# Designing a helical minibinder against a phage tail assembly chaperone

The target is a tail assembly chaperone, or possibly one domain of it, from an unclassified member of the Caudoviricetes, the tailed phages.

Target sequence: MSDMKDFFTRSQANEGRRVPLGLPDGTPTEHWLHIIGLDSDRFRRANFNYSKRLRELQDMETPEQKVEKGEELLRELQAHLVTSWSFDTECTVENVAQFFKEAPHIASMVDTLAGNRKFFATASMSGSPSTPKRSSNSAKGRKGRK

The starting design is a minibinder of 77 residues: PSREELKRAVEKGIRNAKEYMEIAKELIEEKEEALRTGGLSGEKAERYRKFVRGVRRILANLYIELEELEELRRELQ

The site on the target is mostly helical. Its nonpolar residues include Phe48, Leu54, Leu57, Val67 and Leu77, and its charged residues include Arg44, Arg55, Glu64, Lys66, Glu71 and Asp111. The binder lays two helices against this surface.

All structures and effects on binding described here come from computation rather than experiment. Each mutant makes one replacement in the best design so far, called the incumbent, and is compared with it.

## Ala24→Thr

Replacing Ala24 with threonine makes predicted binding far weaker. The alanine, in binder helix 1, only grazes target Leu54, and the mutant cannot be placed reliably on the target, so its contacts are unknown. Threonine is larger, branches at the β carbon and is less favorable in a helix, so it may crowd a tight space or disturb the fold. The starting design remains the incumbent.

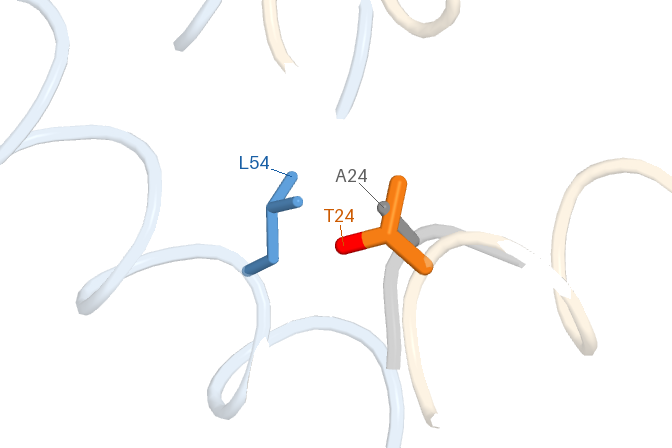
Ala24→Thr laid onto the earlier design's pose near target Leu54, with the old side chain in gray, the new one in orange and target residues in blue. Only one of the repeated predictions is pictured each time, with dashes for its possible hydrogen bonds; only those that persist from model to model count as bonds in the text.

## Asn61→Phe

The predicted effect of Asn61→Phe is positive. In binder helix 2, the asparagine rests against target Asn47, while the phenylalanine keeps that contact and reaches target Leu38 and Phe43 as well. Elsewhere, binder Ala17 meets target Phe48, and the backbone of binder Ile58 gains a hydrogen bond to target Asn47.

The ring probably helps by covering nonpolar surface that the short amide leaves open. This mutant becomes the incumbent.

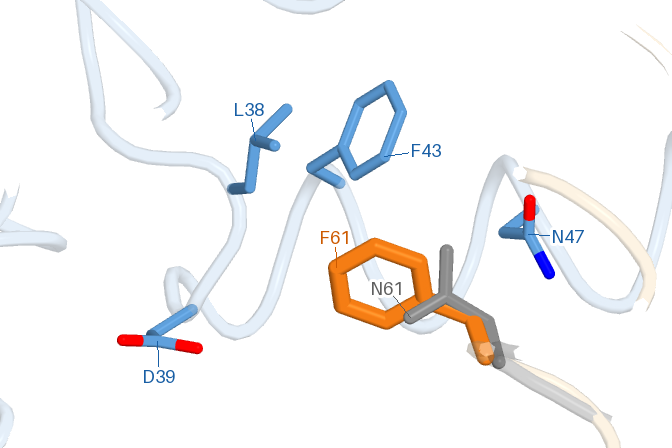
Asn61→Phe with target Leu38, Asp39, Phe43 and Asn47.

## Ala34→Glu

Predicted binding is essentially unchanged by Ala34→Glu. The alanine in binder helix 1 has no lasting contact with the target, whereas the longer glutamate reaches target Pro63. Proline offers the carboxylate no complementary charge, which may be why the added contact brings little. The incumbent keeps alanine.

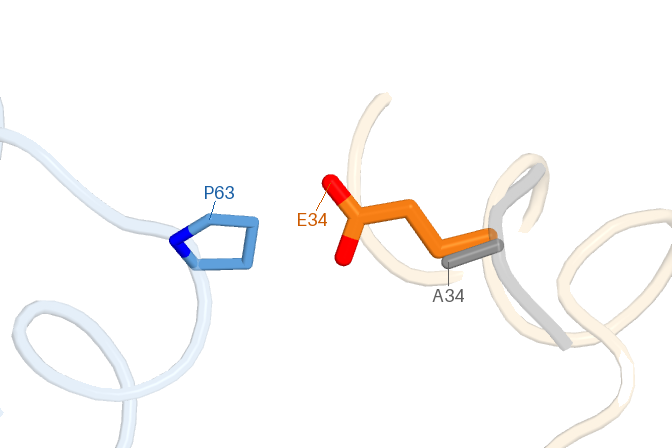
Ala34→Glu beside target Pro63.

## Ile58→Trp

Ile58→Trp is expected to hurt binding severely. From binder helix 2, the isoleucine nestles among target Asn47, Ser51, Leu54, Leu74 and Leu77, with its backbone hydrogen-bonded to Asn47. With tryptophan, no trustworthy arrangement of the complex emerges. A reasonable inference is that isoleucine already fills this leucine-lined hollow and the broad, rigid indole cannot fit. Isoleucine stays.

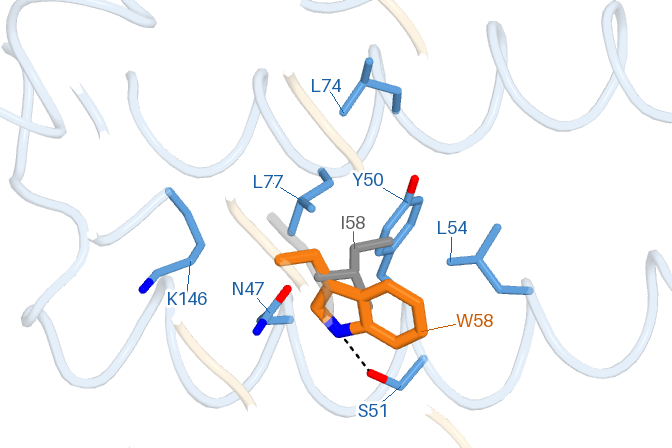
Ile58→Trp with target residues including Asn47, Ser51, Leu54, Leu74 and Leu77.

## Glu68→Asp

The predicted effect of Glu68→Asp is neutral. At this position in binder helix 2, either acid forms a salt bridge with target Arg44, so the pairing appears to tolerate a side chain shorter by one methylene group. Binder Ala17 loses its contact with target Phe48 at no evident cost. The replacement is not carried forward.

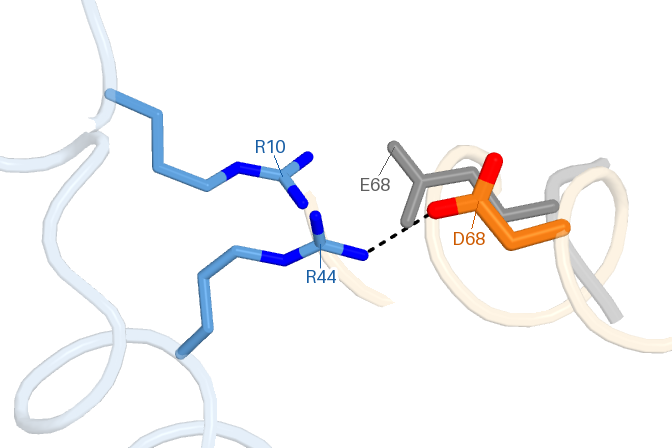
Glu68→Asp with target Arg10 and Arg44.

## Lys31→Ile

With Lys31→Ile, predicted binding is stronger. Both side chains extend from binder helix 1 onto target Pro63 and Val67. Nearby, binder Ala34 and Tyr48 gain contact with target Pro63, and Tyr48 forms a hydrogen bond to the backbone of target Glu64, while binder Arg47 leaves target Val67.

A compact hydrocarbon plausibly suits this nonpolar patch better than a flexible, charged lysine, and may let its neighbors settle closer. A replacement can therefore matter even when its own partners stay the same. The new incumbent carries Ile31 and Phe61.

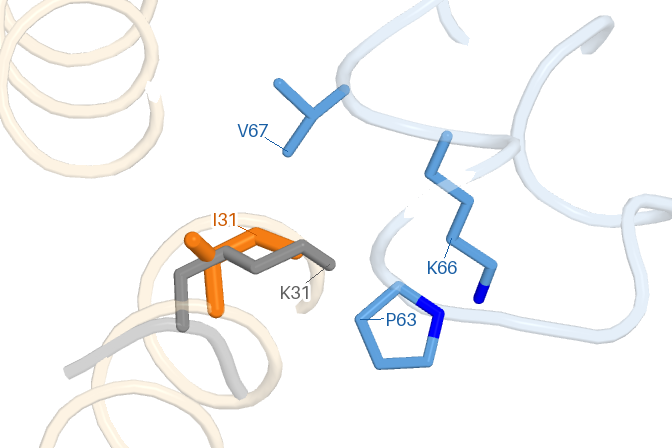
Lys31→Ile with target Pro63, Lys66 and Val67.

## Glu68→Asp

Made in the new incumbent, Glu68→Asp leaves predicted binding about the same. Binder Glu68 here forms salt bridges with target Arg10 and Arg44, and aspartate retains only the latter. Binder Leu27 also shifts from target Leu54 and Leu57 to Lys66. The bridge to Arg10 seems dispensable, but with nothing gained the incumbent keeps glutamate.

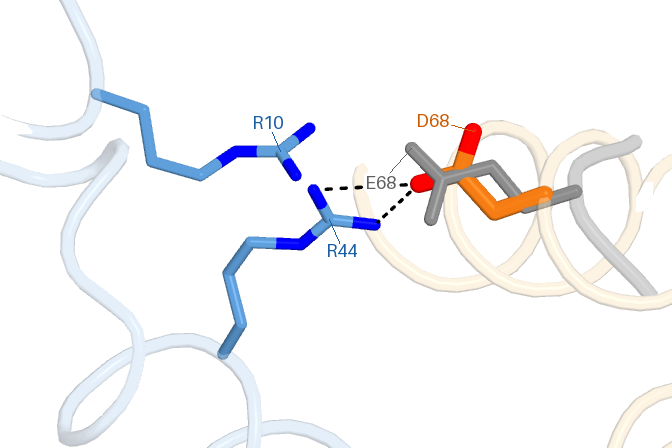
Glu68→Asp beside target Arg10 and Arg44.

## Tyr48→Phe

Tyr48→Phe is expected neither to help nor to hurt. The tyrosine in binder helix 2 lies on target Pro63 and Val67 and hydrogen-bonds to the backbone of target Glu64. Phenylalanine, lacking the hydroxyl, loses that bond but still touches each of those residues. Binder Leu27 trades target Leu54 for Lys66, and binder Phe51 leaves target Leu57. The ring alone appears sufficient here, though the incumbent retains tyrosine.

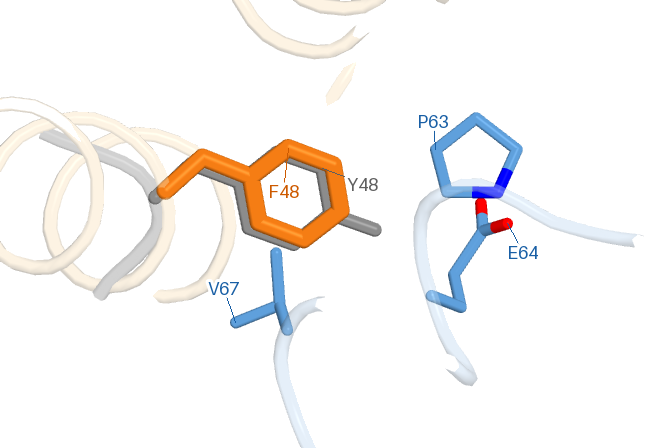
Tyr48→Phe with target Pro63, Glu64 and Val67.

## Arg57→Asn

After Arg57→Asn, predicted binding is much as before. The arginine in binder helix 2 leans on target Leu38 and forms a salt bridge with target Asp111. Asparagine holds no steady contact, and the backbone hydrogen bond from binder Ile58 to target Asn47 also disappears, while binder Ile23 picks up target Arg55. The contacts do not explain why these losses cost so little. Arginine is kept.

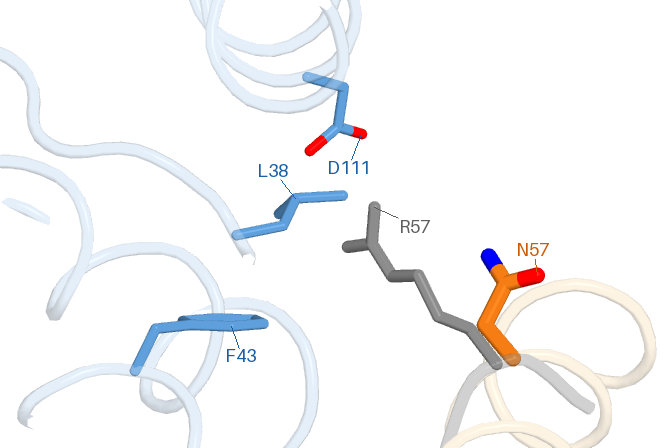
Arg57→Asn with target Leu38, Phe43 and Asp111.

## Tyr20→Ser

Tyr20→Ser has no clear predicted effect. The tyrosine in binder helix 1 spans target Phe48, Ser51 and Lys52, whereas serine touches only Ser51 and hydrogen-bonds to its backbone. Along the same binder helix, Asn16 meets target Lys52, Ile23 meets target Arg55, and Glu26 gains a hydrogen bond to target Gln58. These additions may offset the missing ring. The incumbent stands.

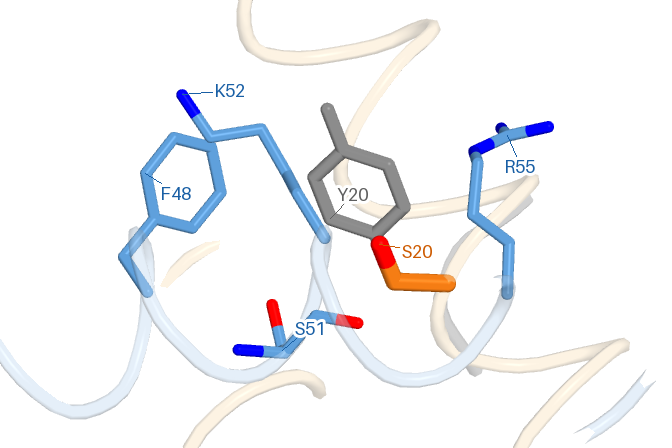
Tyr20→Ser with target Phe48, Ser51, Lys52 and Arg55.

## Val55→Ile

The Val55→Ile mutant is predicted to bind about as well as the incumbent. In binder helix 2, valine just brushes target Leu54, and the larger isoleucine reaches target Leu74. Binder Phe51 loses its own contact with Leu74, however, so one side chain may simply be taking over from another. Valine stays.

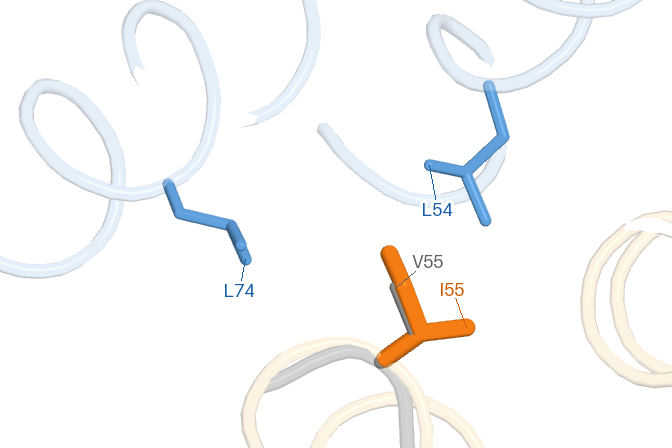
Val55→Ile with target Leu54 and Leu74.

## Phe51→Asp

Predicted binding is greatly reduced by Phe51→Asp. The ring in binder helix 2 covers target Leu57, Val67, Gly70 and Leu74. Of these, aspartate keeps only Leu74, and it sits against target Glu71, which is also negative. Packing along binder helix 1 rearranges too: among other shifts, Tyr20 leaves target Phe48 and Leu27 leaves target Leu54.

Lost nonpolar packing, the cost of burying a charge and repulsion between the acids could all contribute, and this mutant cannot separate them. The incumbent keeps phenylalanine.

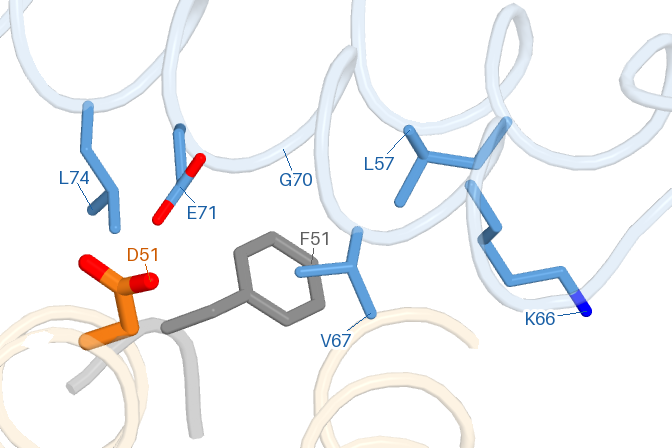
Phe51→Asp with target Leu57, Lys66, Val67, Gly70, Glu71 and Leu74.

## Gly13→Ala

For Gly13→Ala, the predicted effect is neutral. Glycine and alanine alike make only glancing contact from binder helix 1 to target Phe48. Alanine generally favors a helix more than glycine does, but any such benefit does not show in this comparison. The replacement is set aside.

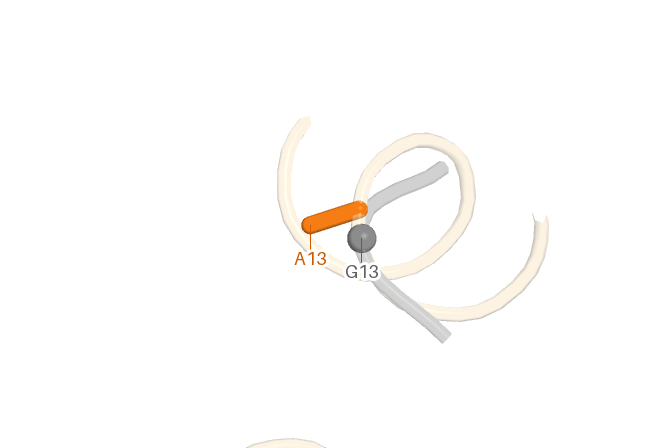
Gly13→Ala, with no target residue near enough to be drawn.

## Gly13→Ile

Gly13→Ile leaves predicted binding effectively unchanged. Unlike glycine, isoleucine is long enough to rest against target Phe48. Binder Tyr20, Leu62 and Glu65 already contact that ring, so there may be little left to gain by covering it further. Position 13 accepts both sizes of replacement, and the incumbent keeps glycine.

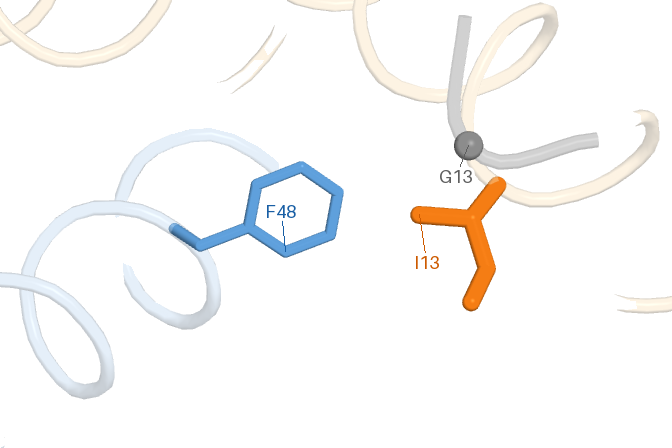
Gly13→Ile beside target Phe48.

## Glu19→Asn

Little change in binding is expected from Glu19→Asn. The glutamate in binder helix 1 forms a salt bridge with target Arg55, which the shorter, neutral asparagine scarcely reaches. Surface charges interact well with water, so pairing them often yields little net benefit, and that may be the case here. Glutamate remains.

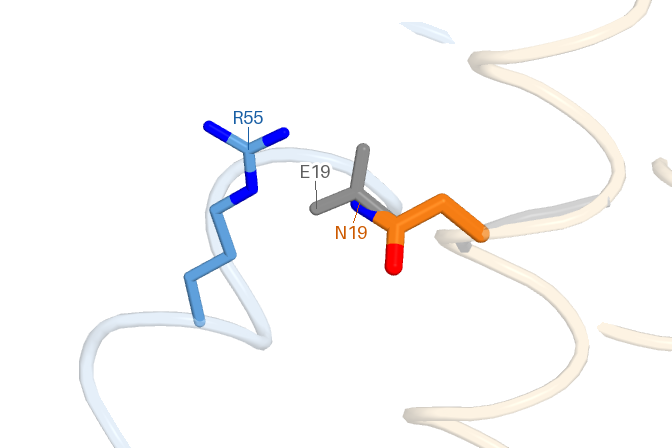
Glu19→Asn beside target Arg55.

## Lys44→Glu

Reversing a charge with Lys44→Glu makes no appreciable difference to predicted binding. The lysine in binder helix 2 lies against target Glu64 and forms a salt bridge with it, while glutamate has no persistent target contact. The new acid can presumably turn toward solvent and avoid the like charge, a freedom that aspartate at binder position 51 may lack. Lysine is retained.

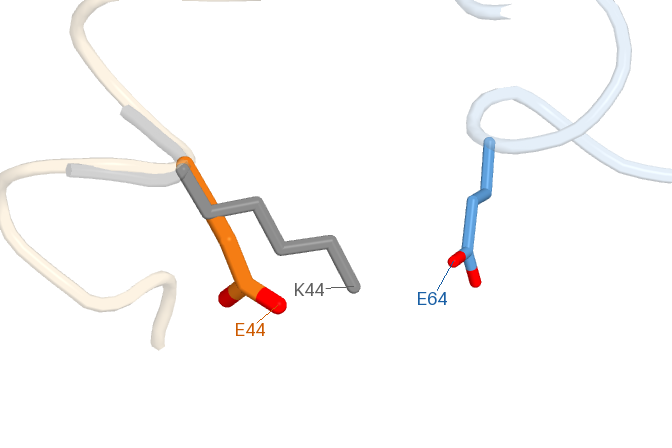
Lys44→Glu beside target Glu64.

## Lys12→Glu

With Lys12→Glu, predicted binding stays about level. Neither side chain makes steady contact with the target from this position in binder helix 1, so its charge probably has little bearing on the interface. The incumbent stays as it is.

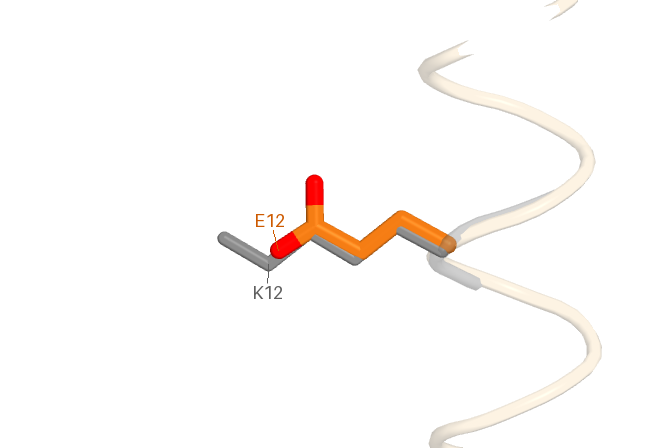
Lys12→Glu, with no target residue close enough to appear.

## Ile23→Arg

The predicted effect of Ile23→Arg is roughly neutral. The isoleucine in binder helix 1 touches target Leu54 and Gln58, and arginine keeps only Gln58. Binder Leu27 moves from target Leu54 to Lys66, binder Phe51 leaves target Leu57, and binder Arg47 adds packing against target Glu71. Tolerance of a long, charged residue suggests that position 23 lies on the rim of the interface, within reach of water. Arginine is not adopted.

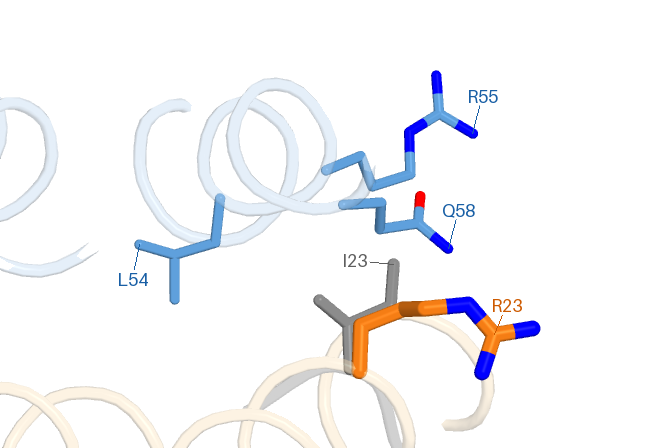
Ile23→Arg with target Leu54, Arg55 and Gln58.

## Ile23→Phe

Predicted binding is practically unchanged by Ile23→Phe. The ring keeps the isoleucine's contacts with target Leu54 and Gln58 and adds target Arg55. Binder Tyr20 and Arg47 gain packing against target Arg55 and Glu71, respectively, but binder Leu27, Lys44 and Phe51 lose theirs against target Leu54, Glu64 and Leu57. The extra bulk seems to redistribute contacts without improving the fit, and isoleucine stays.

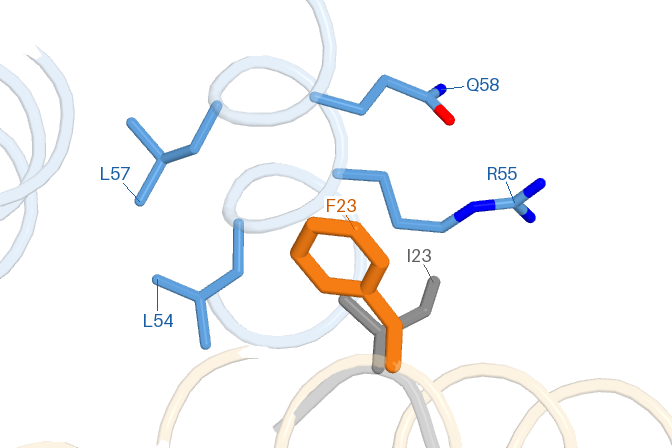
Ile23→Phe with target Leu54, Arg55, Leu57 and Gln58.

## The final design

The best design overall carries Lys31→Ile and Asn61→Phe. Its predicted binding is far stronger than that of the starting design, and its interface is modelled with confidence.

Final sequence: PSREELKRAVEKGIRNAKEYMEIAKELIEEIEEALRTGGLSGEKAERYRKFVRGVRRILAFLYIELEELEELRRELQ

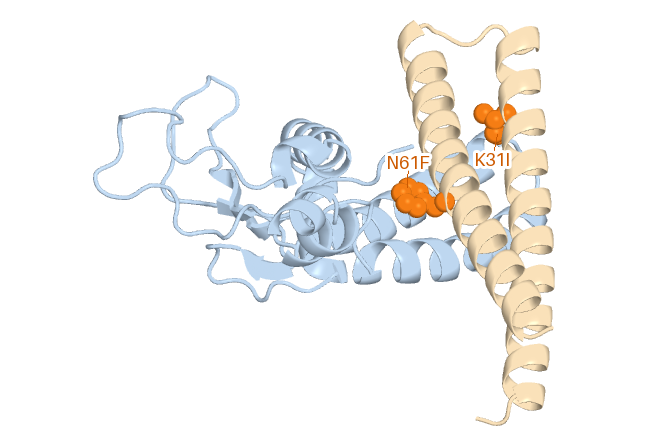
The whole final complex, with the target in pale blue, the binder in pale orange and the side chains from Lys31→Ile and Asn61→Phe as orange spheres.

## What this target wants from a binder

The predictions favor a closely fitted nonpolar center. Binder Phe51 supplies a broad hydrophobic side chain for target Leu57, Val67, Gly70 and Leu74, and binder Ile58 a medium aliphatic one for target Leu54, Leu74 and Leu77. Binder Leu27 and Leu62 extend this surface, although no replacement tests them.

On either side of that center, the predictions favor hydrophobic residues over the original polar ones: isoleucine at binder position 31 against target Pro63 and Val67, and phenylalanine at position 61, which in the final complex lies against target Leu38, Arg44 and Asn47. Tyrosine or phenylalanine serves at binder position 48, and either acid at position 68 pairs with target Arg44. The salt bridges from binder positions 19, 44 and 57 each appear dispensable when removed singly, and extra contacts from positions 13, 23, 34 and 55 bring no clear predicted gain.

The replacements to avoid, by these predictions, are threonine in place of the small alanine at binder position 24, a side chain as bulky as tryptophan at position 58, and an acid at position 51, where it faces a nonpolar patch beside target Glu71.